An arginine near the start of the target chain, one of a run of basic residues, reaches out to two acidic side chains on the binder. The target is replication protein RepA from a Thermococci archaeon, possibly just one domain of it, and the binder is a 64-residue miniprotein with two helices. Every structure and binding effect here comes from computation, and none has been measured.

Target sequence: MKRRRAAPREIGEIKANDVRVRLIGVVISRTGDGDLIIDDGTGQARIVGDEIPEVPLKAVVKVIGRVVQEDPPEIYAEIVKDISNINREYYKKLVKLRREVGV

Starting binder: NKKSLNEELFDKTLRQLIILEIMLEEAIKRYEEKPTKEEEKEIEILEIQIEILEEILEEMMINN

In silico complex, binder last:
């Protein structure tokens, strides 16, 4: 079976069988090596990769990547995109409905 | 006031995504219980449909 989809996850709900995930979080730290630490209110994840863009602290980022480690969460990023201009009301609707339904 | 046209389209598209996600979870459960080529194909089609709707919703969230 060929898997193409990065599963949308809150950081605290990253599952043992997750391979490729999509996270949205706020950049709370940058390491000296250029890694990011992001926080989405459910946990913190370390974002590693070959070329992580220089995003400012407190930027909201979308990360698509592979789960390297579940605890503490570490993601090898394929994509890091600054989405600080996202419509927060629409995003909240999406998160709320997924939680209510369980998806 | 009433929802704007953009809000109505977002809400409708979001509901379509959630329905497909429910169907995908059910198809995966059936496949795990009894793997068949029919279920494998359904899962692949659902994943493509979900990816398309996710991209549309992301564009709406960024541009609206």
């Amino acid at each position: 079976m060929k898997r193409r989809r990065a599963a949308p996850r809150e950081i605290g709900e990253i599952k043992a069988n997750d391979v490729r995930v999509r996270l949205i979080g706020v950049v709370i730290s940058r390491t000296g090596d250029g890694d990011l630490i992001i926080d989405d209110g459910t946990g913190q994840a370390r974002i590693v990769g070959d070329e992580i863009p220089e995003v400012p602290l407190k930027a909201v980022v979308k990360v698509i990547g592979r789960v390297v480690q579940e605890d503490p969460p570490e993601i090898y990023a394929e994509i890091v995109k600054d989405i600080s201009n996202i419509n927060r009301e629409y995003y909240k609707k999406l998160v709320k409905l997924r939680r209510e339904v369980g998806v | 006031n009433k929802k704007s046209l953009n809000e109505e389209l977002f809400d409708k598209t979001l509901r379509q995504l959630i329905i497909l996600e429910i169907m995908l979870e059910e198809a995966i459960k059936r496949y795990e219980e009894k793997p068949t080529k029919e279920e494998e194909k359904e899962i692949e089609i659902l994943e493509i449909q979900i990816e398309i709707l996710e991209e549309i919703l992301e564009e709406m969230m960024i541009n609206n």

Every replacement is made in the binder, and each mutant is built from and compared with the incumbent, the best design so far.

Problem. Binder Glu51 grazes target Arg4, while Glu54 forms salt bridges with target Arg5, Arg22 and Arg98. How does predicted affinity change with alanine in place of Glu51 and arginine in place of Glu54?

Solution. Predicted affinity falls. The binder shifts: both new residues rest on target Pro8, and Arg54 pairs with target Glu13 but lies near Arg9. Reversing a charge among three arginines is the likely cost, though Ala51 may contribute.

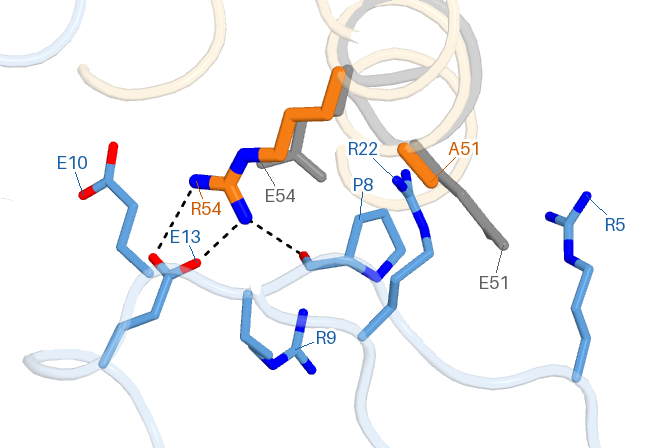
Arg54 and Ala51 near target Arg5, Pro8, Glu13 and Arg22, with the old binder laid onto the new pose; old side chains are gray, new ones orange and target residues blue. Only one of the repeated predictions is pictured each time, with dashes for its possible hydrogen bonds; the text goes by what most predictions agree on, which may be fewer bonds.

Problem. Leu24 only brushes target Arg5. If we put serine in place of Leu24, do we lose affinity?

Solution. No, predicted affinity is kept, and the incumbent stays. Ser24 makes no lasting target contact, which suggests that the original touch matters little.

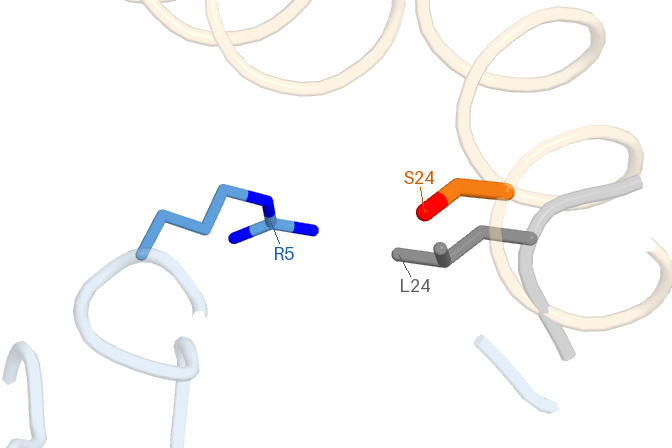
Serine in place of Leu24, with target Arg5.

Problem. Ile50 lies against target Arg5. Is alanine in place of Ile50 bad news for binding?

Solution. No, good news: predicted binding rises, and this mutant becomes the incumbent. Ala50 still touches Arg5, so the contacts alone do not explain the gain. Perhaps a smaller neighbor leaves the arginine more room.

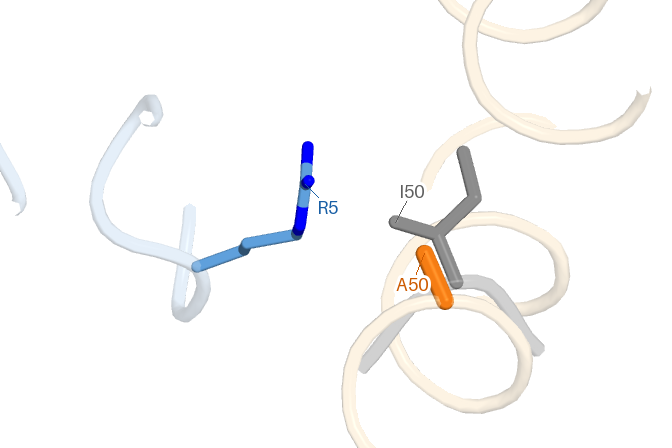
Alanine in place of Ile50, with target Arg5.

Problem. Ile22 rests on target Val101, and Glu40 has no stable target contact in the incumbent. Do valine in place of Ile22 and tryptophan in place of Glu40 make a weaker binder?

Solution. No, a stronger one is predicted, and both replacements carry forward. Val22 skims target Val101 and Val103, while Trp40 lies against target Met1, Lys2 and Arg3. An aromatic ring suits methionine and long basic side chains, but neither replacement is tested alone.

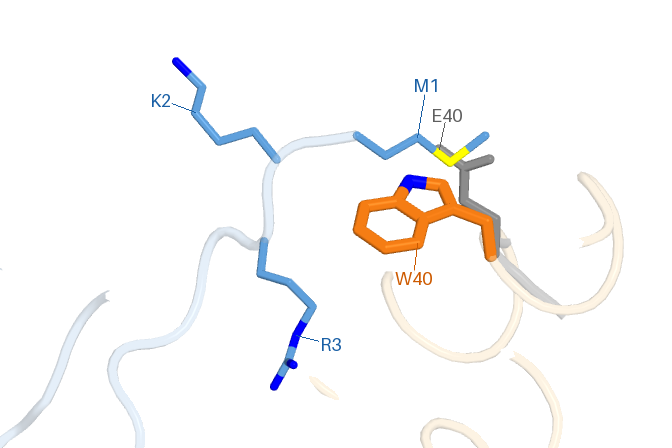
Tryptophan in place of Glu40, with target Met1, Lys2 and Arg3.

Problem. Glu47 lies against target Arg3 and Arg5, forms a salt bridge with Arg3 and hydrogen-bonds to the Arg4 backbone. How does isoleucine in place of Glu47 compare with the incumbent?

Solution. It is predicted to underperform by a wide margin. Ile47 touches the same two arginines but makes neither polar bond, and binder Ala50 and Glu51 lose Arg5. The carboxylate probably holds this stretch of the target in position.

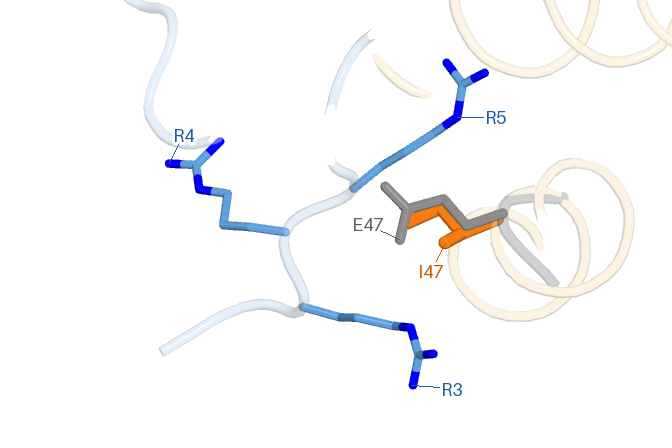
Isoleucine in place of Glu47, with target Arg3, Arg4 and Arg5.

Problem. Glu47 bonds to target Arg3 and Arg4, and Ala50 touches target Arg5. Do methionine in place of Glu47 and valine in place of Ala50 raise, lower or preserve binding?

Solution. They lower predicted binding sharply. Met47 meets Arg4 and Arg5 without polar bonds, Val50 hardly reaches Arg5, and contacts with target Met1 disappear. Losing the carboxylate may be enough to account for this.

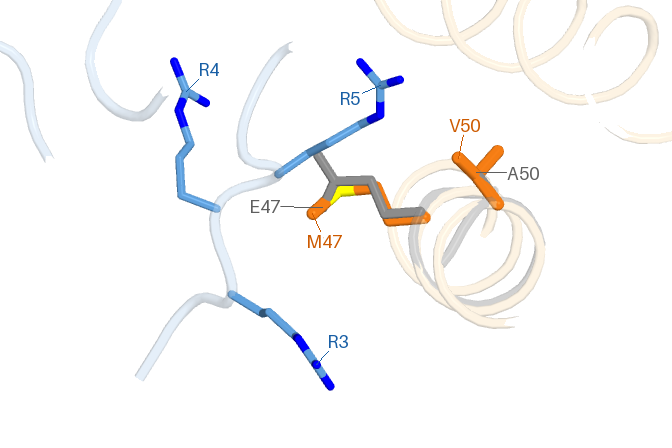
Methionine in place of Glu47 and valine in place of Ala50, with target Arg3, Arg4 and Arg5.

Problem. Met61 nestles against target Ile86, Tyr90 and Tyr91, and both it and Asn64 make backbone hydrogen bonds with target Asn87. What happens to predicted affinity with lysine in place of Met61 and tyrosine in place of Asn64?

Solution. Predicted affinity falls steeply, and the binder cannot be placed with confidence. A charge would plausibly suit that hydrophobic patch poorly, but Tyr64 could share responsibility.

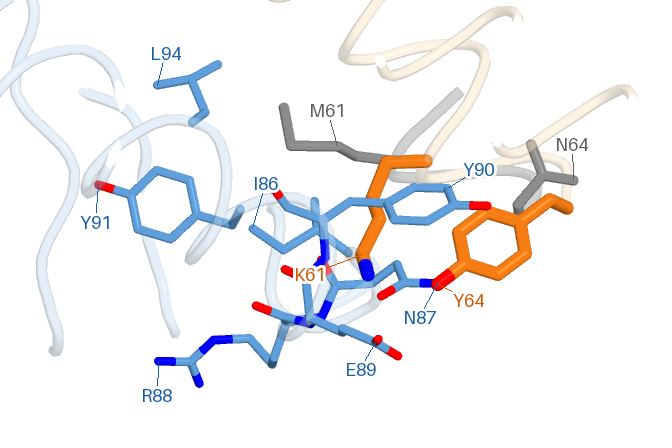
Lysine in place of Met61 and tyrosine in place of Asn64, laid onto the earlier pose near target Ile86, Asn87, Tyr90 and Tyr91.

Problem. Glu51 pairs with target Arg4 and touches Arg5. If we put aspartate in place of Glu51, do we lose affinity?

Solution. No, predicted affinity holds, and the incumbent remains. Asp51 forms its salt bridge with Arg5 instead, so the shorter acid apparently trades one partner for another.

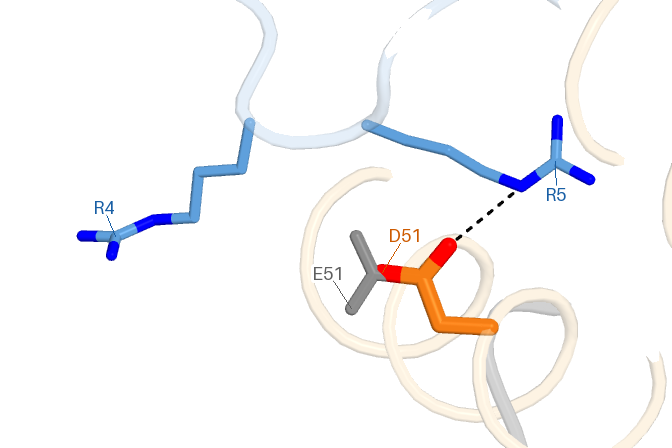
Aspartate in place of Glu51, with target Arg4 and Arg5.

Problem. Asn6 grazes target Tyr90, and Leu14 sits against target Lys93, Leu94 and Leu97. Are leucine in place of Asn6 and isoleucine in place of Leu14 bad news?

Solution. Yes, predicted binding suffers. Leu6 settles on Tyr90 and Ile14 keeps all three partners, but binder Glu7 loses its backbone hydrogen bond with Tyr90. Either replacement might disturb the fit between the helices.

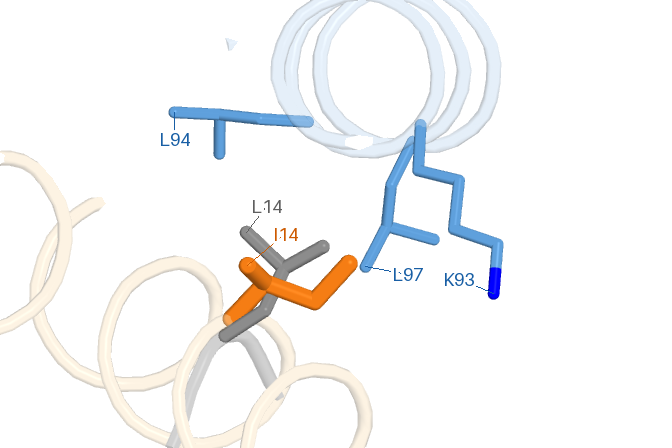
Isoleucine in place of Leu14, with target Lys93, Leu94 and Leu97.

Problem. Glu21 bridges target Arg5 and Arg98 and touches Val103, while Asn64 bonds to target Asn87. Do alanine in place of Glu21 and aspartate in place of Asn64 make a weaker binder?

Solution. Yes, a much weaker one is predicted. Ala21 keeps only Val103, Asp64 bonds to target Tyr90 instead, and binder Glu58 loses target Lys81. The missing salt bridges are a likely cause, though the two replacements cannot be separated.

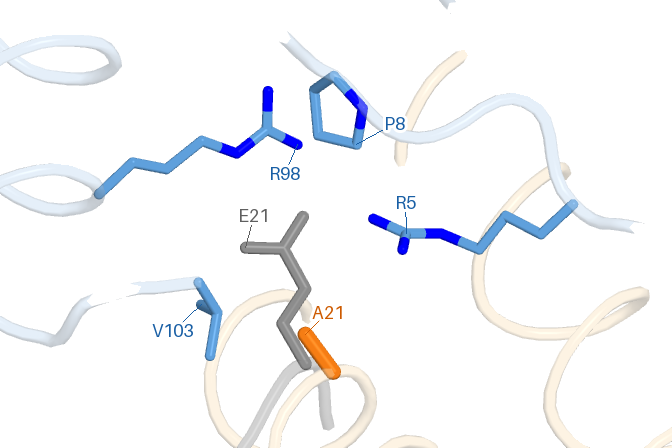
Alanine in place of Glu21, with target Arg5, Arg98 and Val103.

Problem. Val22 skims target Val101 and Val103, and Leu24 brushes target Arg5. How do threonine in place of Val22 and phenylalanine in place of Leu24 compare with the incumbent?

Solution. The mutant is predicted to fall far behind. Thr22 skims the same valines and Phe24 reaches target Arg3, so the contacts offer no clear explanation.

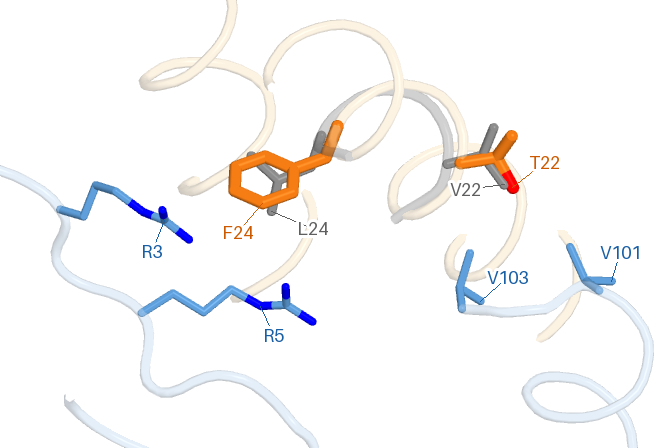
Threonine in place of Val22 and phenylalanine in place of Leu24, with target Arg3, Arg5, Val101 and Val103.

Problem. Leu24 lightly touches target Arg5. Does alanine in place of Leu24 raise, lower or preserve binding?

Solution. It lowers predicted binding. Ala24 has no stable contact, and elsewhere binder Glu51 loses Arg5 while Glu58 loses contacts with target Arg22 and Lys62. Serine was tolerated here in an earlier background, so lost bulk alone is an unconvincing explanation.

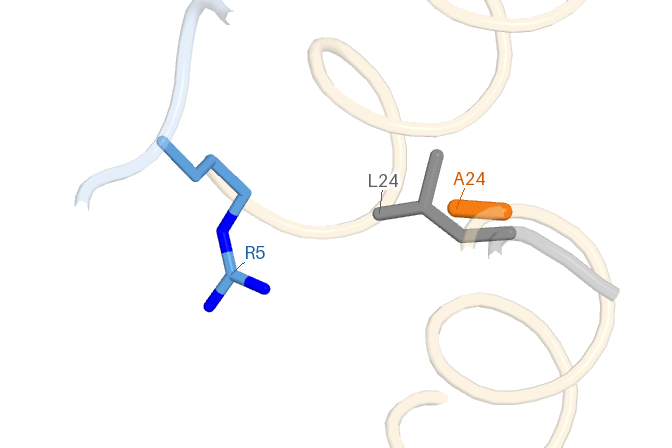
Alanine in place of Leu24, with target Arg5.

Problem. Ile28 rests on target Arg3, and Glu54 bridges target Arg5 and Arg98. How does predicted affinity respond to arginine in place of Ile28 and aspartate in place of Glu54?

Solution. Predicted affinity holds steady, and the incumbent stays. Arg28 sits near the like-charged target Arg4, while Asp54 bridges Arg5 and Arg22. Keeping an acid at position 54 probably preserves what matters there.

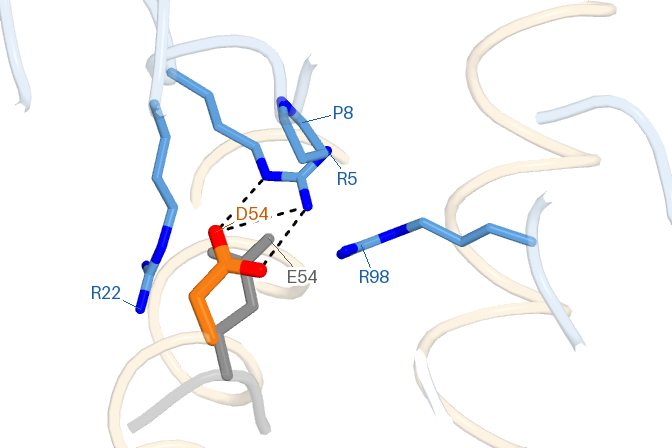
Aspartate in place of Glu54, with target Arg5, Arg22 and Arg98.

Problem. Tyr31 touches target Met1, and Ala50 touches target Arg5. If we put phenylalanine in place of Tyr31 and glutamate in place of Ala50, do we lose affinity?

Solution. Yes, predicted affinity falls. Phe31 lets go of Met1. Glu50 bridges target Arg5 and Arg22, but binder Glu21 and Glu54 lose their own bridges to Arg5. The added acid may simply compete with its neighbors.

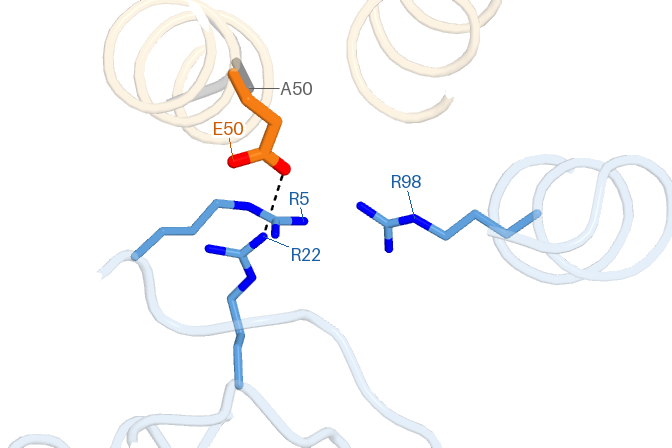
Glutamate in place of Ala50, with target Arg5, Arg22 and Arg98.

Problem. Glu25 grazes target Val103, and Glu47 engages target Arg3, Arg4 and Arg5. Are aspartate in place of Glu25 and phenylalanine in place of Glu47 bad news?

Solution. Yes, predicted binding suffers badly. Asp25 just reaches Arg5, and Phe47 touches only target Met1. As with isoleucine and methionine, the absent carboxylate at position 47 is the likeliest reason.

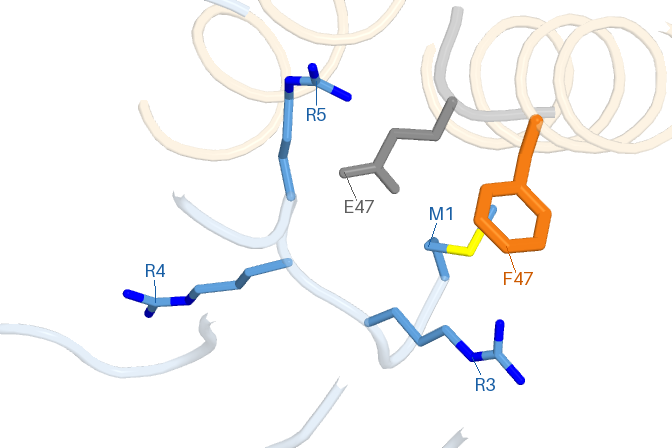
Phenylalanine in place of Glu47, with target Met1, Arg3, Arg4 and Arg5.

Problem. Asn1 has no lasting target contact, and Ile62 brushes target Asn85 and Ile86. Do serine in place of Asn1 and leucine in place of Ile62 make a weaker binder?

Solution. No, a stronger one is predicted, and it becomes the incumbent. Ser1 stays off the target, while Leu62 fits against target Ile83 and Ile86. That hydrophobic contact is the plausible source of the gain, though it is not tested alone.

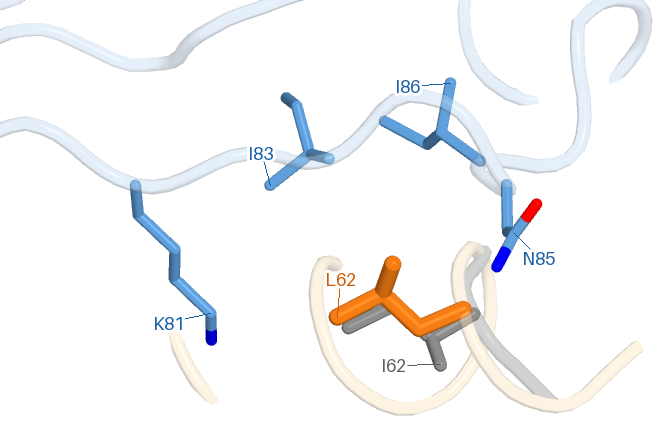
Leucine in place of Ile62, with target Lys81, Ile83, Asn85 and Ile86.

Problem. Glu25 grazes target Val103, and Ile43 grazes target Arg3. How do methionine in place of Glu25 and leucine in place of Ile43 compare with the incumbent?

Solution. The mutant probably matches it in predicted binding, and neither replacement is kept. Met25 skims target Gly102 and Val103, and Leu43 rests on Arg3. These peripheral contacts seem to add little.

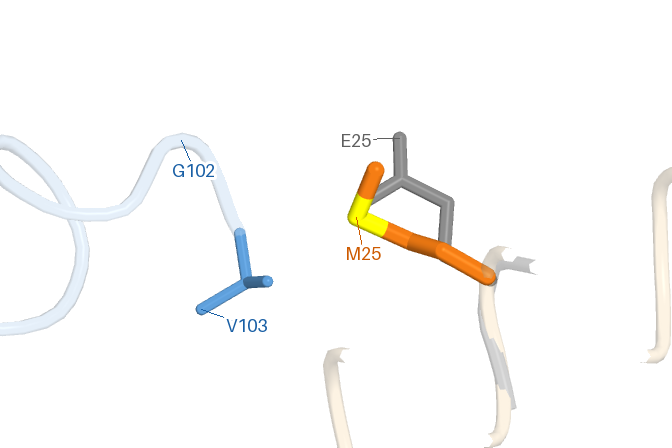
Methionine in place of Glu25, with target Gly102 and Val103.

The best design overall carries Ser1, Val22, Trp40, Ala50 and Leu62. It is predicted to bind far better than the starting binder, with a confidently modelled interface.

Final binder: SKKSLNEELFDKTLRQLIILEVMLEEAIKRYEEKPTKEEWKEIEILEIQAEILEEILEEMMLNN

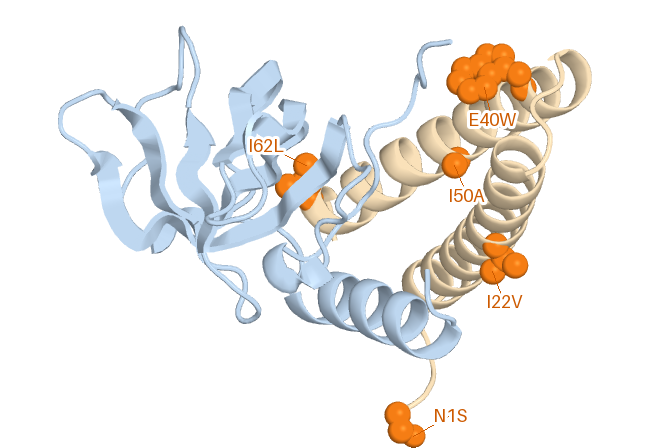
The final complex, with the target pale blue, the binder pale orange and the changed side chains as orange spheres.

What does this target want? The predictions favor well-placed acids facing its arginines. Binder Glu47 has the clearest support, with Glu21 and an acid at position 54 serving target Arg5 and its neighbors, and either acid fitting position 51. Position 50 does best with a small alanine.

Around this charged center, the models favor hydrophobic side chains: Trp40 on the target's first three residues, Phe10, Leu14 and Ile18 along the target helix from Tyr90 to Val101, and Met61 and Leu62 around target Ile86. Binder Glu7, Asp11 and Glu58 pair with target lysines, although these contacts are untested.

Above all, the predictions argue against a hydrophobic residue at position 47. With less certainty, because the replacements come in pairs, they also discourage removing the acid at 21, placing a positive charge at 54 or 61, and crowding another acid in at 50.